User: My target is a bacterial DUF4258 domain-containing protein: MISTKEVREAIEYGKIIKDYPDDKYGPSCLIYGKTTHGRPIHIHCSYPTRPLIKIITVYEPDPALWINFEIRR
My starting nanobody is: QVQLQESGGGLVQAGGSLRLSCAASGSTISTWSVGWYRQAPGKQRELVAVIFLGLTFYADSVKGRFTISRDNAKNTVYLQMDSLRPEDTAVYYCNARDMRNPSLNYWGQGTQVTVSS

The predicted pose of the binder on its target:
Amino acid sequence: MISTKEVREAIEYGKIIKDYPDDKYGPSCLIYGKTTHGRPIHIHCSYPTRPLIKIITVYEPDPALWINFEIRR
Amino acid sequence: QVQLQESGGGLVQAGGSLRLSCAASGSTISTWSVGWYRQAPGKQRELVAVIFLGLTFYADSVKGRFTISRDNAKNTVYLQMDSLRPEDTAVYYCNARDMRNPSLNYWGQGTQVTVSS
Repeated sequence: MISTKEVREAIEYGKIIKDYPDDKYGPSCLIYGKTTHGRPIHIHCSYPTRPLIKIITVYEPDPALWINFEIRR
Repeated sequence: QVQLQESGGGLVQAGGSLRLSCAASGSTISTWSVGWYRQAPGKQRELVAVIFLGLTFYADSVKGRFTISRDNAKNTVYLQMDSLRPEDTAVYYCNARDMRNPSLNYWGQGTQVTVSS
């Protein structure tokens, strides 16, 4: 479970690590950030072309799929 | 090379309202993370609100009273402060950080908000 506070911390201190201009949800990006307790968080977030969907998904990145939680293997 | 100019601070009675503005020049900040922070004398600086794209987040102490918003045409972020309390008295700072290149991280000079009882 990832809390609203953890999402805020990941946005406050994080960065965009990928863009998905042709995403099925319209243009979107992937944000990486760490919580103040060191928990790595990915946020898949839509660029607002409509005000409906803002956060698509939030998850802890799998280190088997990501180098330093930022670079897809 | 990005400059942030805060305005809208001042002296207001408890229960009153103020609207702070953070106008950016030197770069467009529409895709940046922009936040309002405040620091009262003798206290650490604390987050008040942050906006990134369509997402907004607030400190618990201001939820329901403050609203952060963005006008991309004016390259400006606002903090609407309603139901002000003496404990909201602080210098308010605007911060803008490029989410694509986070070393680009800028602060304004601050604007004083004083809430009298």
Where do they meet?

Expert: Numbering each chain sequentially, without an antibody scheme, the site covers a target helix from Thr4 to Tyr13, strand residues including Lys15, Ile16, Asp19 and Ile31, and loop residues including Gly14, Tyr47, Pro48, Lys54 and Ile55. The nanobody engages it through CDR2, CDR3 and the framework. All structures and outcomes here are computed, with no measured affinities behind them.

User: Take that nanobody as the template. Its CDR3 Met99 touches target Ile11, Gly14, Lys15, Ile16 and Ile31, with a backbone hydrogen bond to Ile16. What does Met99→Tyr do?

Expert: Predicted affinity falls. Tyrosine keeps those contacts and hydrogen-bonds to the target's Ile11 backbone, while binder Arg97 loses its bond there. Binder Phe52 and Phe57 also shed contacts. The ring may displace its neighbours, at a cost that new framework contacts with target Arg8 and Glu12 do not repay.

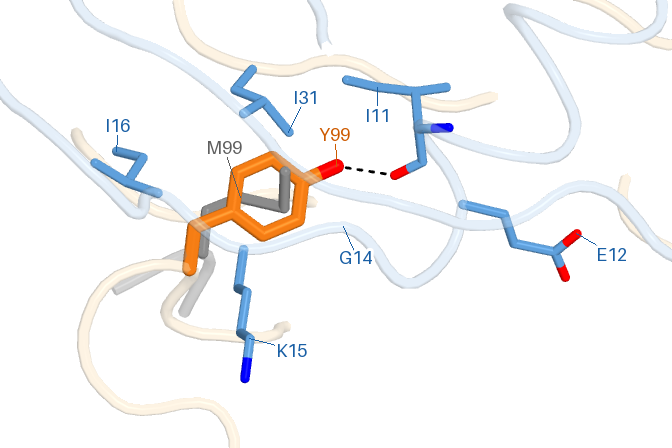
Met99→Tyr near target Ile11, Ile16 and Ile31, with the old side chain gray, the new one orange and target residues blue. Only one of the repeated predictions is pictured each time, with dashes for its possible hydrogen bonds; the text counts only contacts that most of the models share.

User: Pro102 in CDR3 rests against target Lys15. What about Pro102→Thr?

Expert: The variant ranks about level, so proline stays. Threonine also meets Lys15, suggesting this contact does not require a proline ring.

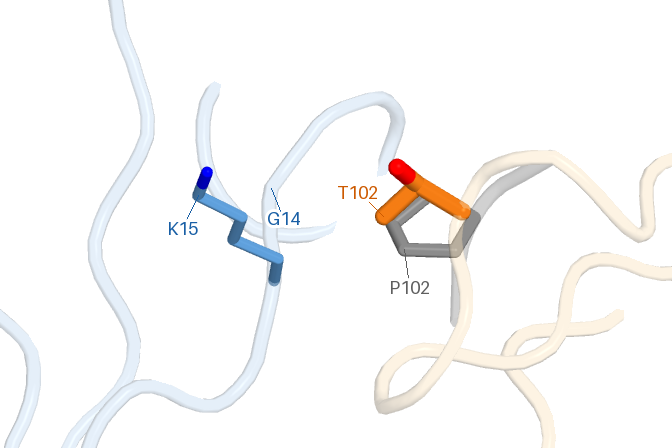
Pro102→Thr beside target Gly14 and Lys15.

User: And Met99→Asp, where methionine lies among the target's Ile11, Ile16 and Ile31?

Expert: That swap is predicted to impair binding severely. No reliable placement of the nanobody emerges, so there are no new contacts to read. Burying a short, charged side chain among isoleucines would probably strip away its water without offering a compensating partner.

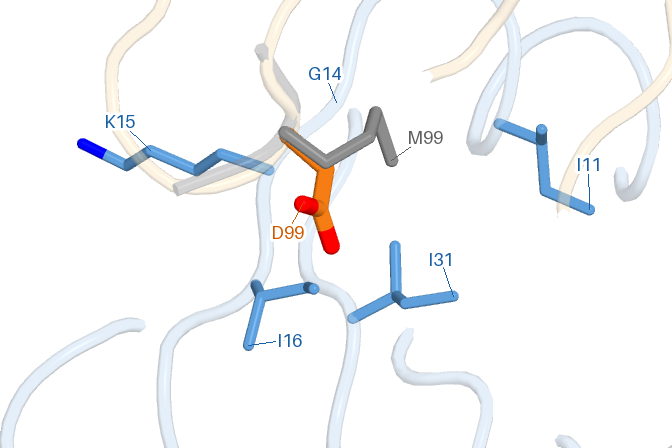
Met99→Asp overlaid on the template's pose, near target Ile11, Ile16 and Ile31.

User: Val50 in CDR2 only grazes target Arg8. How does Val50→Ile fare?

Expert: It is expected to enhance affinity, and Ile50 enters the template. Isoleucine sits against target Glu12. Its extra carbon probably closes a gap beside the helix, where even charged residues offer hydrocarbon stems for packing.

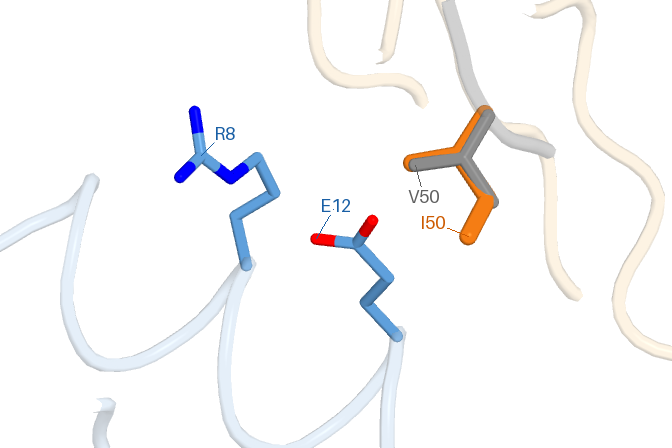
Val50→Ile beside target Arg8 and Glu12.

User: With Ile50 now against target Glu12, what does Ile50→Ala do?

Expert: It ranks worse, and isoleucine stays. Alanine makes no lasting contact with the target. Binder Phe57 also loses target Thr4, and binder Met99 loses target Ile31, so a gap here may loosen the surrounding fit.

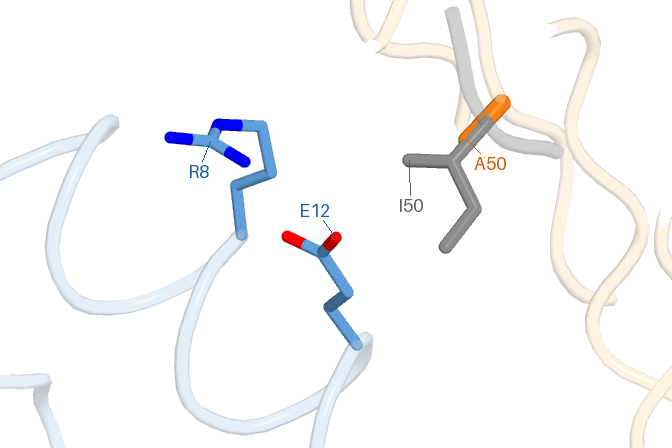
Ile50→Ala beside target Arg8 and Glu12.

User: Arg97 in CDR3 hydrogen-bonds to the backbone of target Ile11, Glu12 and Gly14, and leans on Tyr13. What happens with Arg97→Leu?

Expert: Predicted affinity falls sharply, and the complex has no dependable arrangement. Arginine appears to cap the end of the target helix, where backbone carbonyls are free to accept hydrogen bonds. Leucine's side chain has none to donate.

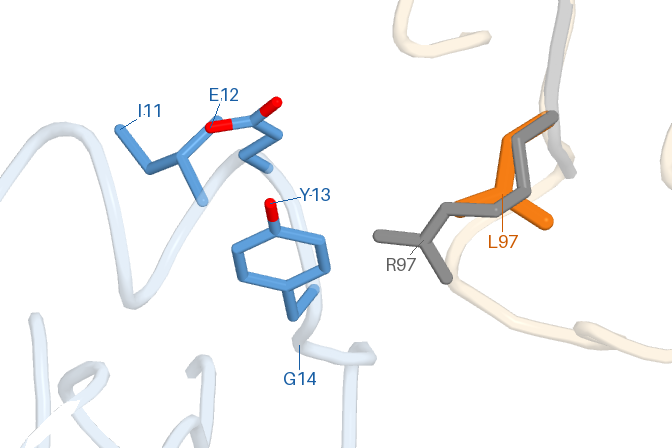
Arg97→Leu overlaid on the template's pose, with target Ile11, Glu12, Tyr13 and Gly14.

User: Phe52 in CDR2 contacts target Ile11, Ile16 and Ile31. What about Phe52→Asp?

Expert: This variant ranks far worse and cannot be placed with confidence. The likely cause is that a carboxylate replaces a broad nonpolar ring over a hydrophobic patch.

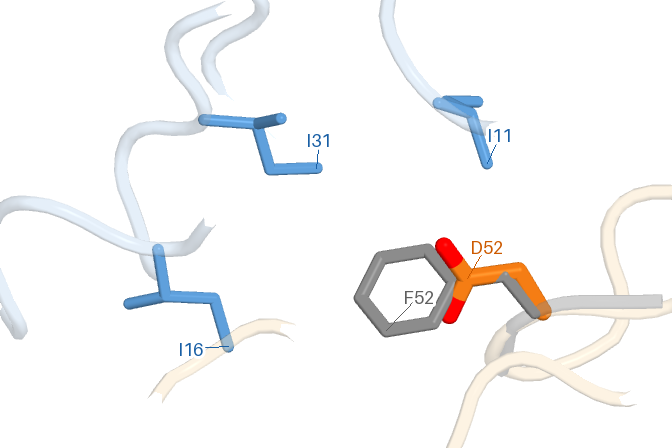
Phe52→Asp overlaid on the template's pose, with target Ile11, Ile16 and Ile31.

User: Binder Phe57 lies along the target helix, touching Thr4, Val7, Arg8 and Ile11. How does Phe57→Ile compare?

Expert: It is expected to hurt. Isoleucine retains only Arg8 and Ile11, and among other shifts, binder Phe52 and Met99 lose target Ile11. The flat ring seems to span the helical turns better than a compact, branched chain.

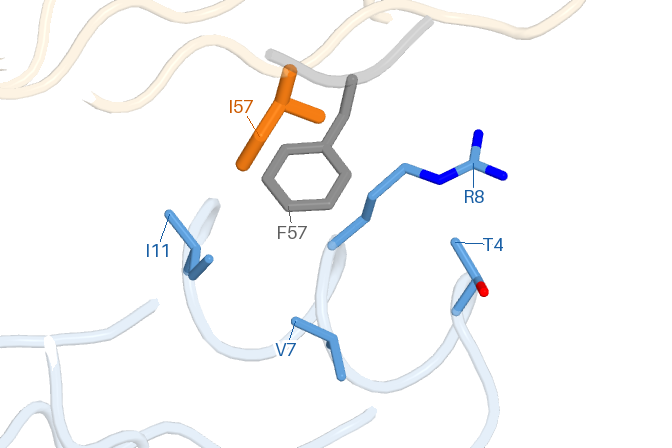
Phe57→Ile beside target Thr4, Val7, Arg8 and Ile11.

User: Back at binder Arg97, with its bonds to the target's backbone, what does Arg97→Ser do?

Expert: It is predicted to impair binding greatly, leaving no trustworthy pose. Serine can donate a hydrogen bond, but probably lacks the reach to bridge those carbonyls. Together with leucine, it suggests that arginine's length, charge and multiple donors suit this spot.

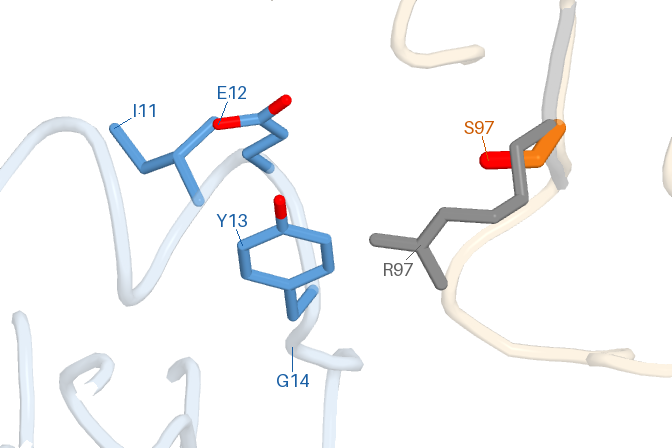
Arg97→Ser overlaid on the template's pose, with target Ile11, Glu12, Tyr13 and Gly14.

User: Ser33 in CDR1 just brushes target Ile11. And Ser33→Thr?

Expert: Predicted affinity is essentially unchanged, so serine stays. Threonine settles against Ile11 while binder Met99 loses touch with it, perhaps simply trading one contact for another.

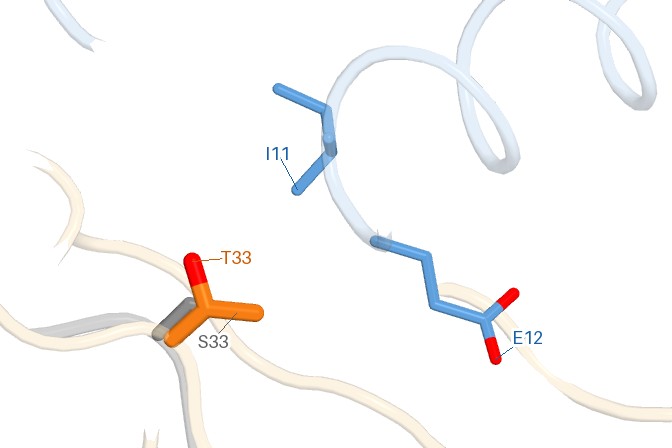
Ser33→Thr beside target Ile11 and Glu12.

User: What of Met99→Pro, given methionine's broad contact around target Ile16 and its backbone bond there?

Expert: The swap is expected to reduce affinity. Proline keeps the bond and the contact with Ile16, but gives up target Ile11, Gly14, Lys15 and Ile31. All three replacements point to a preference for a long, flexible, nonpolar chain.

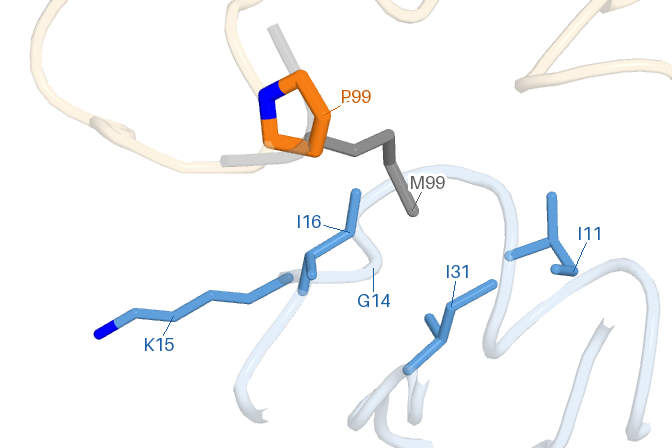
Met99→Pro among target Ile11, Gly14, Lys15, Ile16 and Ile31.

User: The template's Ile50 touches target Glu12. How does Ile50→Leu fare?

Expert: Predicted affinity rises, and the template takes Leu50. Leucine reaches target Arg8 and Ile11 as well as Glu12. The two side chains are isomers, so shape is the likely reason: branching farther from the backbone may put the methyl groups closer to the helix.

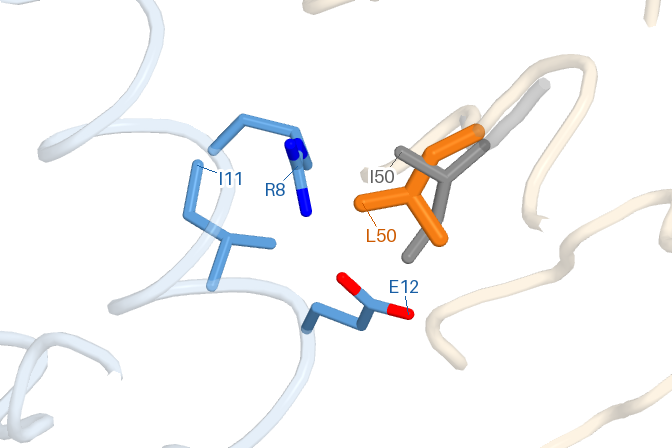
Ile50→Leu beside target Arg8, Ile11 and Glu12.

User: Binder Phe52 covers target Ile11, Ile16 and Ile31. What does Phe52→Val do?

Expert: It ranks worse than the template. Valine reaches only Ile11, and binder Leu47, Leu50 and Phe57 each lose some contact with the helix. Being nonpolar apparently makes it less damaging than aspartate, but it seems too small to cover the patch.

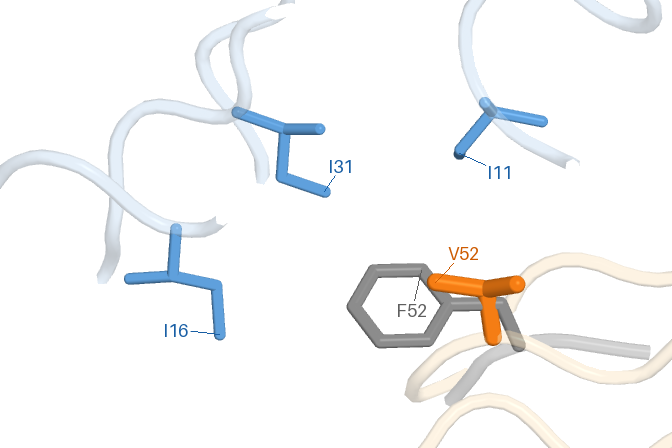
Phe52→Val beside target Ile11, Ile16 and Ile31.

User: Gly54 in CDR2 hydrogen-bonds through its backbone to target Lys54. What about Gly54→Met?

Expert: It is expected neither to help nor to hurt, and glycine remains. Methionine lies against target Pro48 and Lys54, but the hydrogen bond disappears. The gain and loss may cancel.

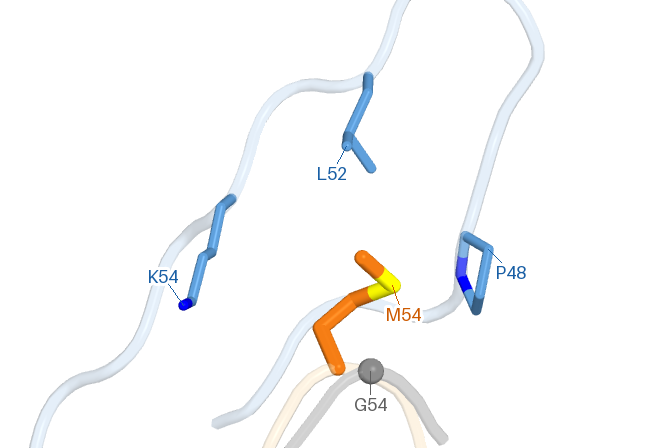
Gly54→Met near target Pro48, Leu52 and Lys54.

User: And Pro102→Tyr, where the binder's proline meets target Lys15?

Expert: That is predicted to impair binding. Tyrosine still touches Lys15, as proline and threonine do, so the contacts do not explain the drop.

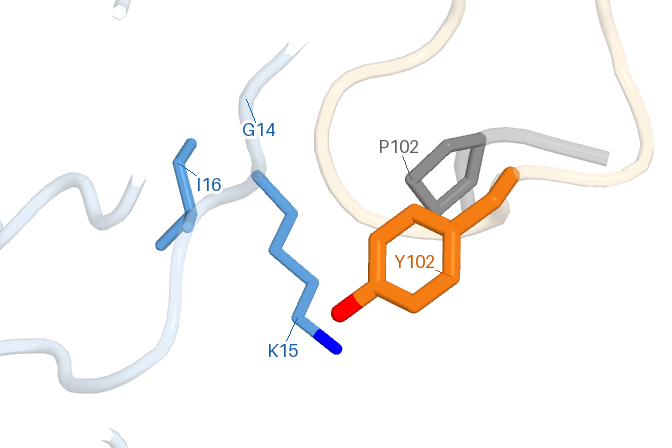
Pro102→Tyr near target Gly14, Lys15 and Ile16.

User: Leu53 in CDR2 sits against target Tyr47 and Pro48. What happens with Leu53→Phe?

Expert: Predicted affinity falls, so leucine stays. Phenylalanine keeps both contacts and adds target Ile53, which leaves the cause unclear. Touching more of the target does not guarantee a better fit.

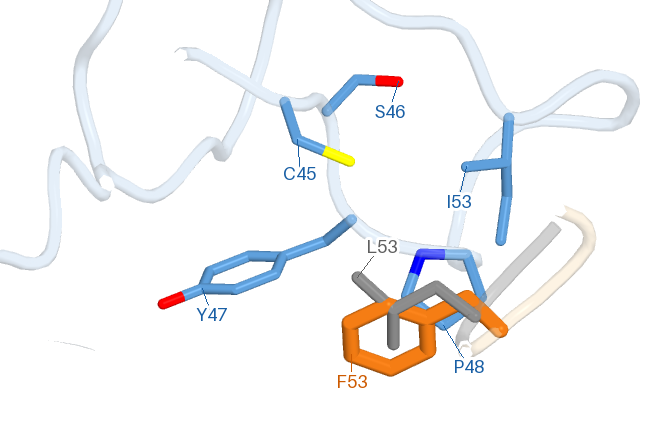
Leu53→Phe near target Tyr47, Pro48 and Ile53.

User: Which design comes out best overall?

Expert: The starting nanobody with Val50→Leu, reached by way of isoleucine: QVQLQESGGGLVQAGGSLRLSCAASGSTISTWSVGWYRQAPGKQRELVALIFLGLTFYADSVKGRFTISRDNAKNTVYLQMDSLRPEDTAVYYCNARDMRNPSLNYWGQGTQVTVSS
It ranks better than the start, and its interface is predicted with moderate confidence.

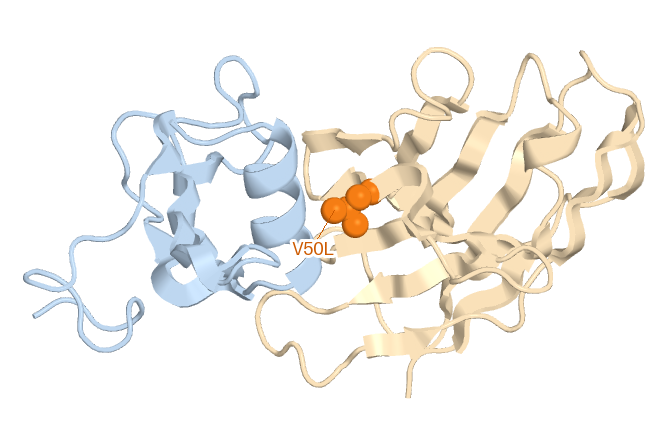
The whole final complex, with the target pale blue, the binder pale orange and the Val50→Leu side chain as orange spheres.

User: What does this target want from a binder?

Expert: The predictions favor a hydrophobic core with a polar anchor. On the binder, that means aromatic Phe52 and flexible Met99 over the target's Ile11, Ile16 and Ile31, the Phe57 ring along the helix, and Arg97 bonding to the backbone at the helix's end. At binder position 50, leucine fits best of the residues tried.

Around that core, binder Tyr37 hydrogen-bonds to target Glu12 and binder Arg100 forms a salt bridge with target Asp19, though no variant tests either. The binder tolerates threonine at 33 or 102 and methionine at 54, without predicted gain.

The predictions argue most strongly against putting aspartate at binder position 52 or 99, or replacing Arg97. They also disfavor shrinking the side chains at 50, 52, 57 or 99, and introducing aromatic rings at 53, 99 or 102.